The target is a NinB family protein.

Target sequence: MADKRLFALRHDNPRRPLVMDSAISEIRHRVAAGEDFDVTVSEPKRTLAENALLHVLITELAGQLEWAGKKRDAETWKRLLVAAWMRAEGKPIEILPALDGNGVELIPVRTSGLGKKACADLIEFIYAWGAEQGIRWVAYDRSAA

Starting minibinder sequence: SPELMKGFSEADFEARAQRLKDDAFAGYARDVDEVTPEAIAAFEPVFAEFKRELRAQWREENR

Predicted starting complex, target first:
């Protein structure tokens, strides 16, 4: 797959008009060359450090709590926490009856697609929810960007 | 909050920290587009900070 081009348009960047011009120029160049391509506009991606912190927190929480009578692995906790967060945001994840009639299925939302703001919000939710559960959080001082 | 590491030797602490690191990295690796040297390097200081604070908690619990 050919490399994607990323043009980061930030409202607080005084060079934003130059970045916009570069993006338009790239699009025009490819059109003139007869290329078939997609143009995508999306929220800024979270940083690698923010992604790392998210997973460290989930793992810390998984090591301290039980749910439904036993310890659960970090992947299970991730799904539980994302579902709780989405409910708090007014966007509940679907819960459907299991096909065999025994229990329910939760339709997961993947964390890999979360943007920077959504990831920061999820991190804050996890801190708050964990504190309510009595989690003794290790000091967190990595939110400076 | 329960005591998490009461009675741990240093070997017990290091084993627990390594398991936490492995578990956290596994989740992180699934979330990045590609596990590059840059992605690995970005994870290390975040976990190192957590491990330093976890060690302080371990020492406090076993004072």
């Amino acid at each position: 797959m050919a490399d994607k081009r990323l043009f980061a348009l930030r409202h607080d960047n005084p060079r934003r008009p130059l970045v916009m011009d570069s993006a338009i120029s790239e699009i025009r160049h490819r059109v003139a060359a007869g290329e078939d391509f997609d143009v995508t506009v999306s929220e800024p991606k979270r940083t690698l450090a923010e992604n790392a912190l998210l997973h460290v927190l989930i793992t810390e929480l998984a090591g301290q709590l039980e749910w439904a009578g036993k310890k659960r692995d970090a992947e299970t906790w991730k799904r539980l926490l994302v579902a709780a967060w989405m409910r708090a945001e007014g966007k509940p994840i679907e819960i459907l009856p299991a096909l065999d009639g025994n229990g329910v299925e939760l339709i997961p939302v993947r964390t890999s697609g979360l943007g920077k703001k959504a990831c920061a919000d999820l991190i804050e939710f996890i801190y708050a929810w964990g504190a309510e559960q009595g989690i003794r959080w290790v000091a967190y001082d990595r939110s400076a960007a | 909050s329960p005591e998490l590491m009461k009675g741990f030797s240093e070997a017990d602490f290091e084993a627990r920290a390594q398991r936490l690191k492995d578990d956290a990295f596994a989740g992180y690796a699934r979330d990045v587009d590609e596990v590059t040297p840059e992605a690995i390097a970005a994870f290390e200081p975040v976990f190192a900070e957590f491990k330093r604070e976890l060690r302080a908690q371990w020492r406090e619990e076993n004072r």

All structures and binding outcomes here are computational predictions, not measurements.

## Trial 1: Ala42Asn

Ala42, in the binder's second helix, rests against target Leu48. With asparagine there, the design is predicted to bind far worse than the starting design, which remains the current lead. No reliable binding pose emerges, suggesting that a larger, polar side chain fits poorly against this leucine.

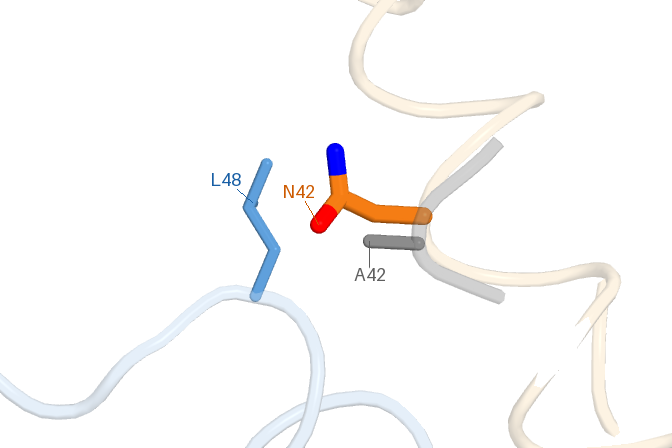
Ala42Asn beside target Leu48, with the old side chain in gray, the new one in orange and target residues in blue. Throughout, dashed lines are the polar contacts of just the one model drawn; a bond that most other predictions lack is treated as absent in the text.

## Trial 2: Ala24Leu

In the binder's first helix, Ala24 sits against target Val56 and Thr59. Leucine makes predicted binding much worse and is not kept. The variant cannot be placed on the target with confidence, probably because the space that holds a methyl group is too tight for leucine.

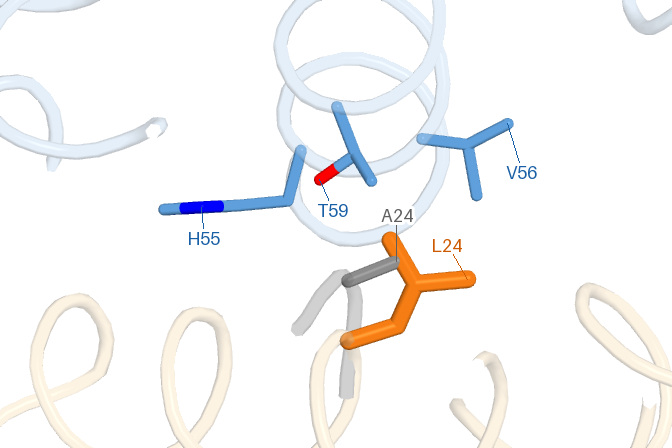
Ala24Leu with target His55, Val56 and Thr59.

## Trial 3: Phe43Trp

This mutation enlarges a second-helix aromatic residue that contacts target Ala52. The variant is predicted to bind far worse, and the current lead stands. Tryptophan still touches Ala52, but the pose shifts. Binder Tyr28, Val46 and Phe50 lose contact with target Ala52, Leu53 and Glu60, respectively, while binder Leu20 gains target Glu60 and Phe50 gains Leu53. The larger ring appears to disturb the packing of both helices.

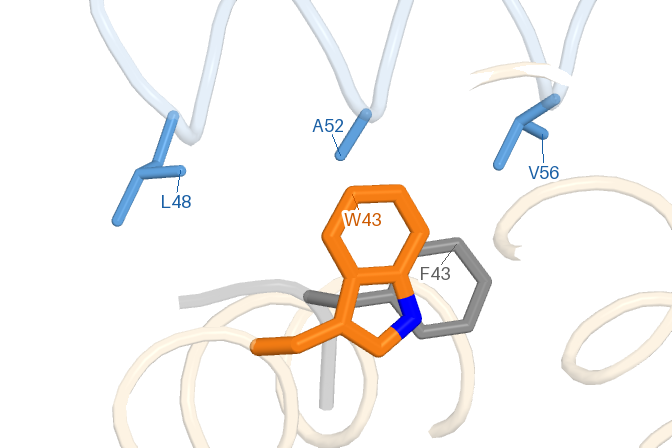
Phe43Trp with target Leu48, Ala52 and Val56.

## Trial 4: Leu20Ile

Leu20, in the first helix, lies against target Thr59. Isoleucine leaves predicted binding about the same, so leucine stays. The Thr59 contact persists, binder Ala24 adds a backbone hydrogen bond to that threonine, and binder Glu53 loses target Ala139. Either hydrophobic isomer seems adequate here.

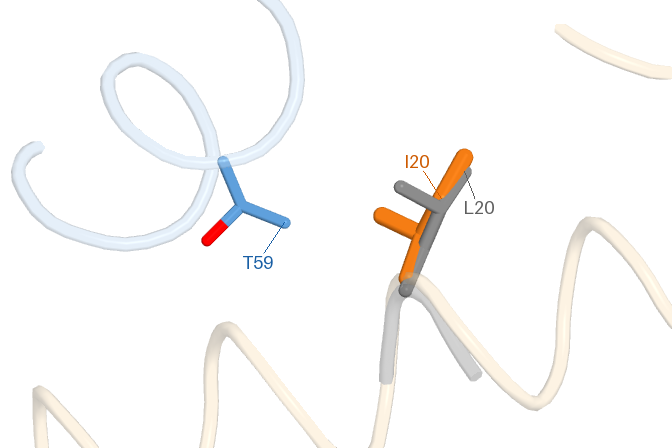
Leu20Ile beside target Thr59.

## Trial 5: Ser1Asn

The binder's N-terminal serine has no stable contact with the target. Asparagine is predicted to bind about equally well and is not adopted. It also forms no lasting contact, which likely explains the tolerance, although binder Glu53 again loses target Ala139.

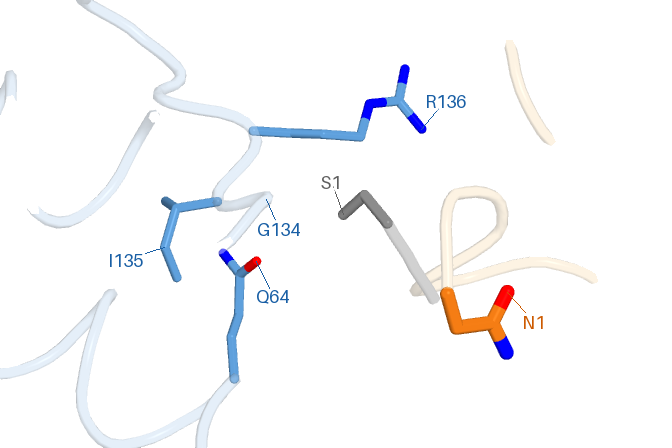
Ser1Asn with target Gln64, Gly134, Ile135 and Arg136.

## Trial 6: Tyr28Val

Tyr28 extends from the first helix across target Asn51, Ala52 and His55. Predicted binding is worse with valine, so tyrosine is retained. Valine reaches only His55, and binder Glu53 loses target Ala139. The short side chain probably cannot cover the surface that the aromatic ring spans.

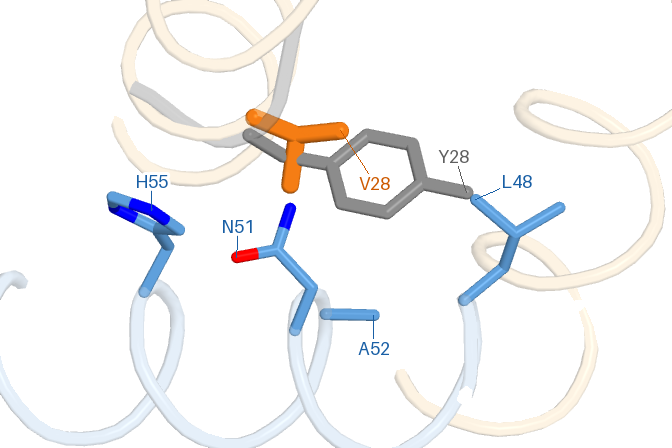
Tyr28Val with target Leu48, Asn51, Ala52 and His55.

## Trial 7: Glu60Ala

The binder's own Glu60, late in the second helix, makes no persistent target contact in the current lead. Shortening it to alanine has little effect on predicted binding, and the lead is unchanged. Alanine does not engage the target either, so the position seems to contribute little in this design.

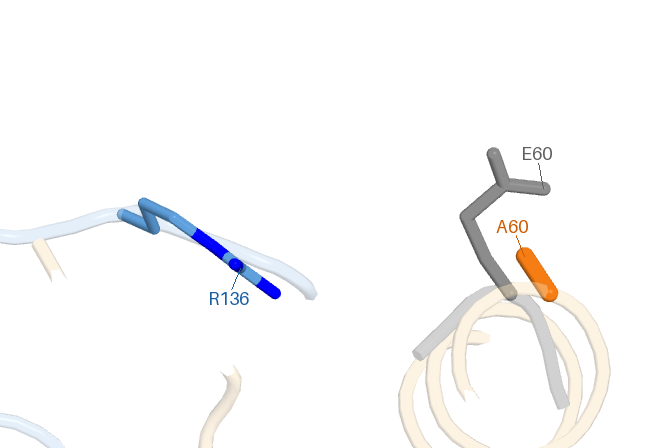
Binder Glu60Ala with target Arg136.

## Trial 8: Asp33Asn

Asp33, in the loop between the binder's helices, forms a salt bridge with target Lys45. The asparagine variant is predicted to bind about as well and is not carried forward. The neutral amide loses the bridge without gaining another steady contact. This ion pair may be worth little, as is common where water competes for the charges.

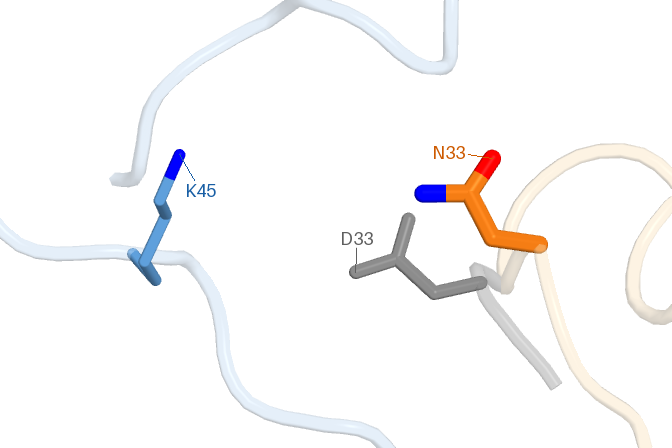
Asp33Asn with target Lys45.

## Trial 9: Asp23Thr

Asp23, in the first helix, only grazes target Thr59. With threonine, the design is predicted to bind better and becomes the current lead. Thr23 packs against Thr59, alongside binder Leu20 and Ala24. Its methyl group plausibly offers a better packing surface than a charged carboxylate, which is costly to strip of water.

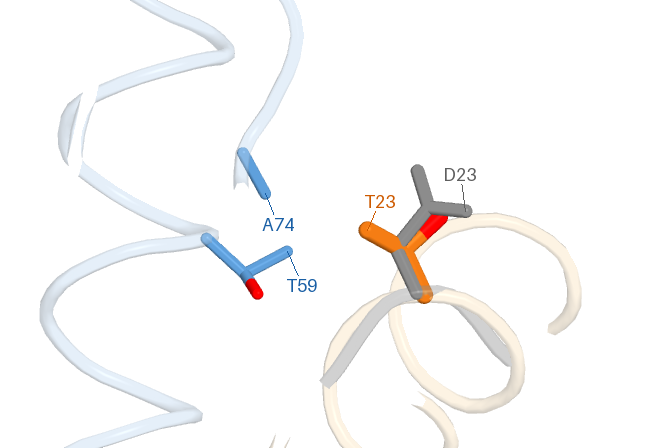
Asp23Thr with target Thr59 and Ala74.

## Trial 10: Asp31Gln

Asp31, in the first helix, forms a salt bridge with target Arg46. It also hydrogen-bonds to target His55, Thr111 and the backbone of Ser112, and packs against those residues. Glutamine gives far worse predicted binding than the current lead and is dropped. The binder adopts a different pose in which Gln31 touches only target Leu48. The longer, uncharged side chain apparently cannot sustain the polar network.

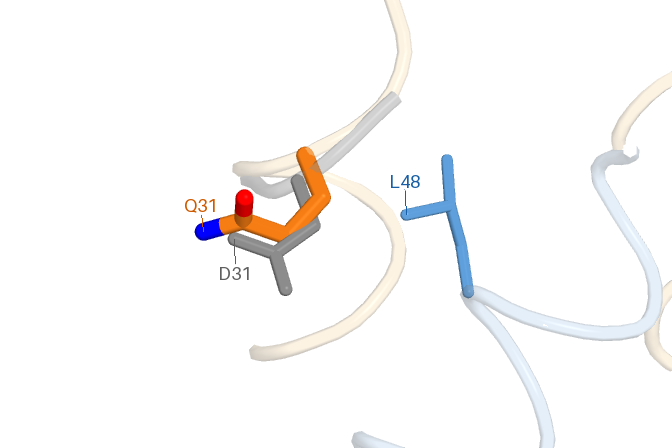
Asp31Gln with target Leu48, the old binder superimposed on the new pose.

## Trial 11: Arg30Met

Arg30, in the first helix, forms a salt bridge with target Glu75 in the starting design but only brushes it in the current lead. The methionine variant is predicted to bind worse, so arginine stays. Met30 has no steady partner on the target. Attraction between opposite charges may help here even without close contact.

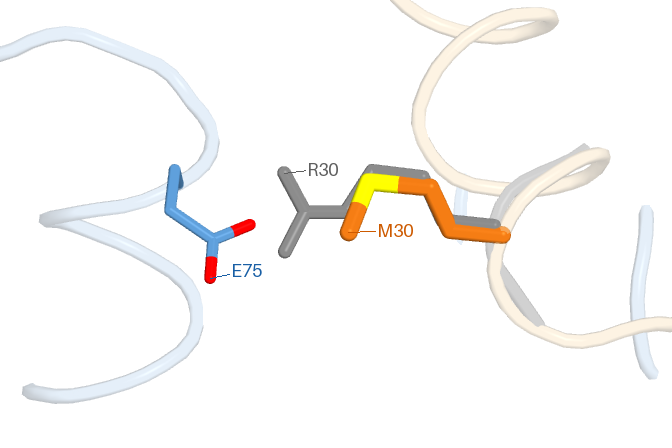
Arg30Met with target Glu75.

## Trial 12: Leu20Gln

This mutation puts a polar amide in place of the first-helix leucine that contacts target Thr59. Predicted binding worsens, and the current lead holds. Gln20 makes only marginal contact with target Thr59 and Glu60, although binder Phe43 gains target Val56. Since isoleucine is tolerated, the position seems to favor hydrophobic packing.

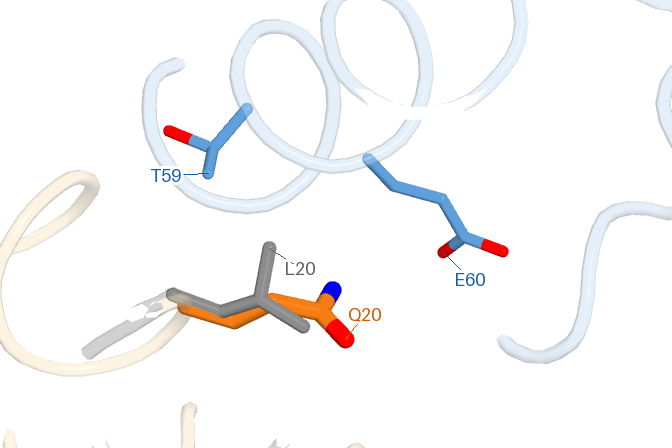
Leu20Gln with target Thr59 and Glu60.

## Trial 13: Phe43Lys

Lysine replaces the second-helix phenylalanine that lies on target Ala52. The design is predicted to bind much worse and is set aside. It has no dependable pose, perhaps because a flexible, charged chain is ill suited to this nonpolar patch. Together with the tryptophan result, this suggests that both size and hydrophobicity matter.

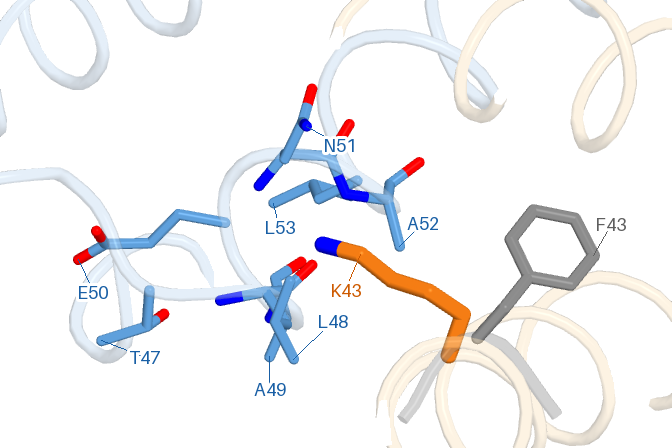
Phe43Lys, superimposed on the earlier design's pose, with target residues Thr47 through Leu53.

## Trial 14: Ala24Leu

Leucine again replaces the first-helix alanine that meets target Val56 and Thr59, now next to binder Thr23. Predicted binding is far worse, and alanine remains. As before, no reliable pose is found, so the neighboring threonine does not appear to relieve the presumed crowding.

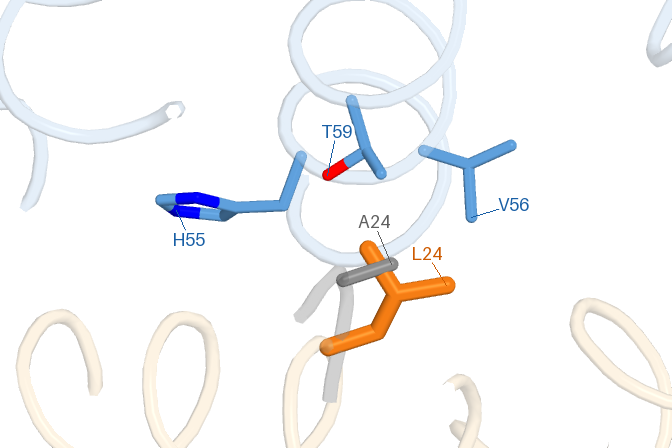
Ala24Leu with target His55, Val56 and Thr59.

## Trial 15: Glu38Leu

Glu38, early in the second helix, lightly touches target Leu48 in the current lead. The leucine variant is predicted to bind worse and is not kept. Its contact with Leu48 is just as slight, so the added hydrophobicity brings no closer packing. The contacts do not explain the decline.

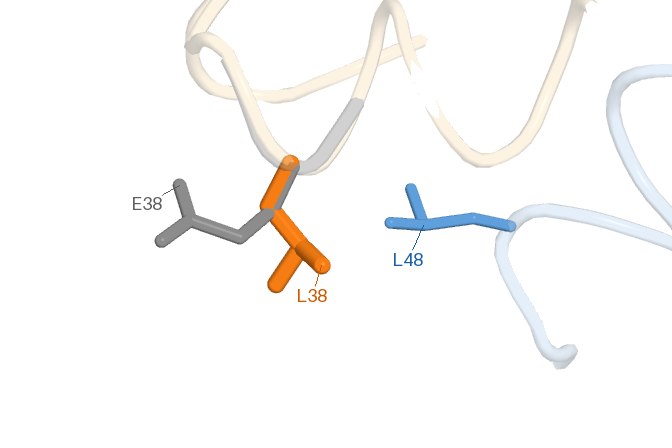
Glu38Leu beside target Leu48.

## Trial 16: Asp31Asn

Asparagine preserves the size but removes the charge of binder Asp31, which engages target Arg46, His55, Thr111 and Ser112. Binding is predicted to be far worse, so aspartate stays. Asn31 still packs against His55 and Ser112 and hydrogen-bonds to Thr111, and it makes backbone hydrogen bonds with target Arg46 and Asn51. However, the salt bridge and the hydrogen bonds to His55 and Ser112 are gone. The results with both amides point to a need for the carboxylate.

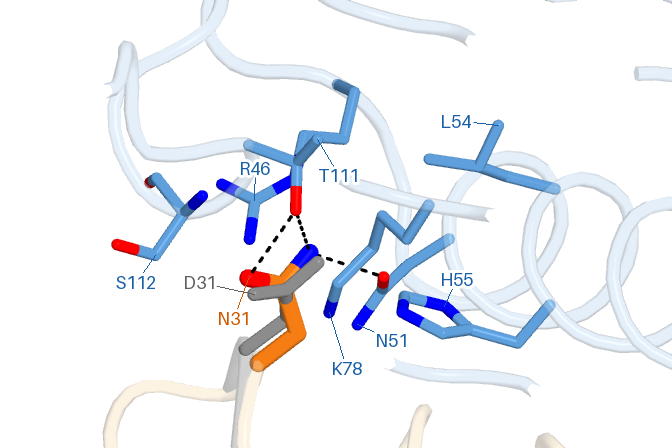
Asp31Asn with target residues including Arg46, Asn51, His55, Thr111 and Ser112.

## Trial 17: Pro45Ser

Pro45 lies within the second helix and has no stable target contact. Serine gives better predicted binding, and this variant becomes the current lead. Ser45 does not engage the target either, but contacts change elsewhere. Binder Arg16 gains a salt bridge with target Glu60, binder Leu20 packs against the same glutamate, and binder Phe43 reaches target Val56. Binder Gly27 loses its backbone hydrogen bond to target His55. Proline interrupts helical hydrogen bonding, so removing it may let the helices settle differently against the target.

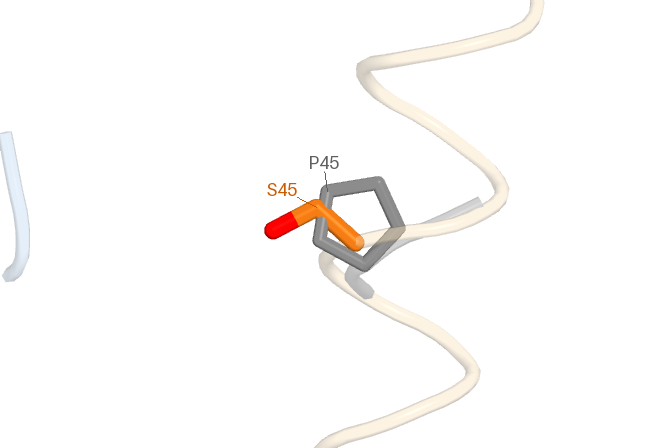
Pro45Ser, with no target residue near enough to be drawn.

## The final design

The best design carries Asp23Thr and Pro45Ser and is predicted to bind far better than the starting design.

Final sequence: SPELMKGFSEADFEARAQRLKDTAFAGYARDVDEVTPEAIAAFESVFAEFKRELRAQWREENR

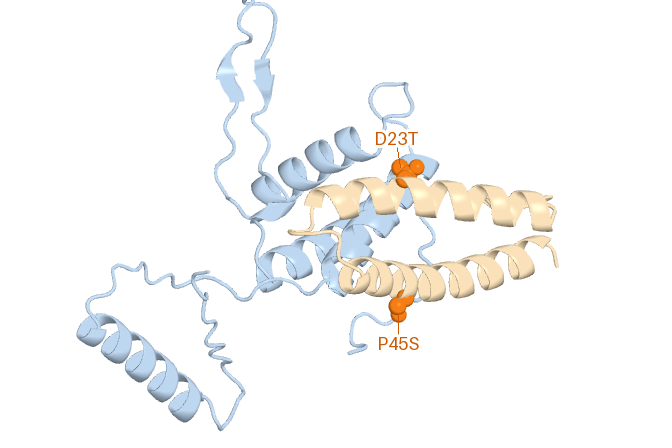
The final complex, with the target in pale blue, the binder in pale orange and the side chains that differ from the start as orange spheres.

## What the target wants from a binder

The predictions favor a polar anchor beside a closely fitted, largely nonpolar surface. The anchor is binder Asp31, whose short, charged side chain engages target Arg46, His55, Thr111 and Ser112. The packing surface calls for small residues at binder positions 24 and 42, phenylalanine at 43, a broad side chain such as tyrosine at 28, and leucine or isoleucine at 20. Binder Val46 and Phe50 extend this surface, though neither is varied in these trials.

Threonine at binder position 23 is favored over aspartate against target Thr59, and arginine at 30 over methionine near target Glu75. Away from the contact surface, serine is favored over proline at binder position 45. Binder positions 1, 33 and 60 tolerate the mutations tried.

The predictions argue against added bulk at binder positions 24, 42 and 43, a neutral amide at 31, lysine at 43, glutamine at 20 and a short side chain at 28. They also disfavor trading binder Glu38 for leucine, even though a hydrophobic target residue lies nearby.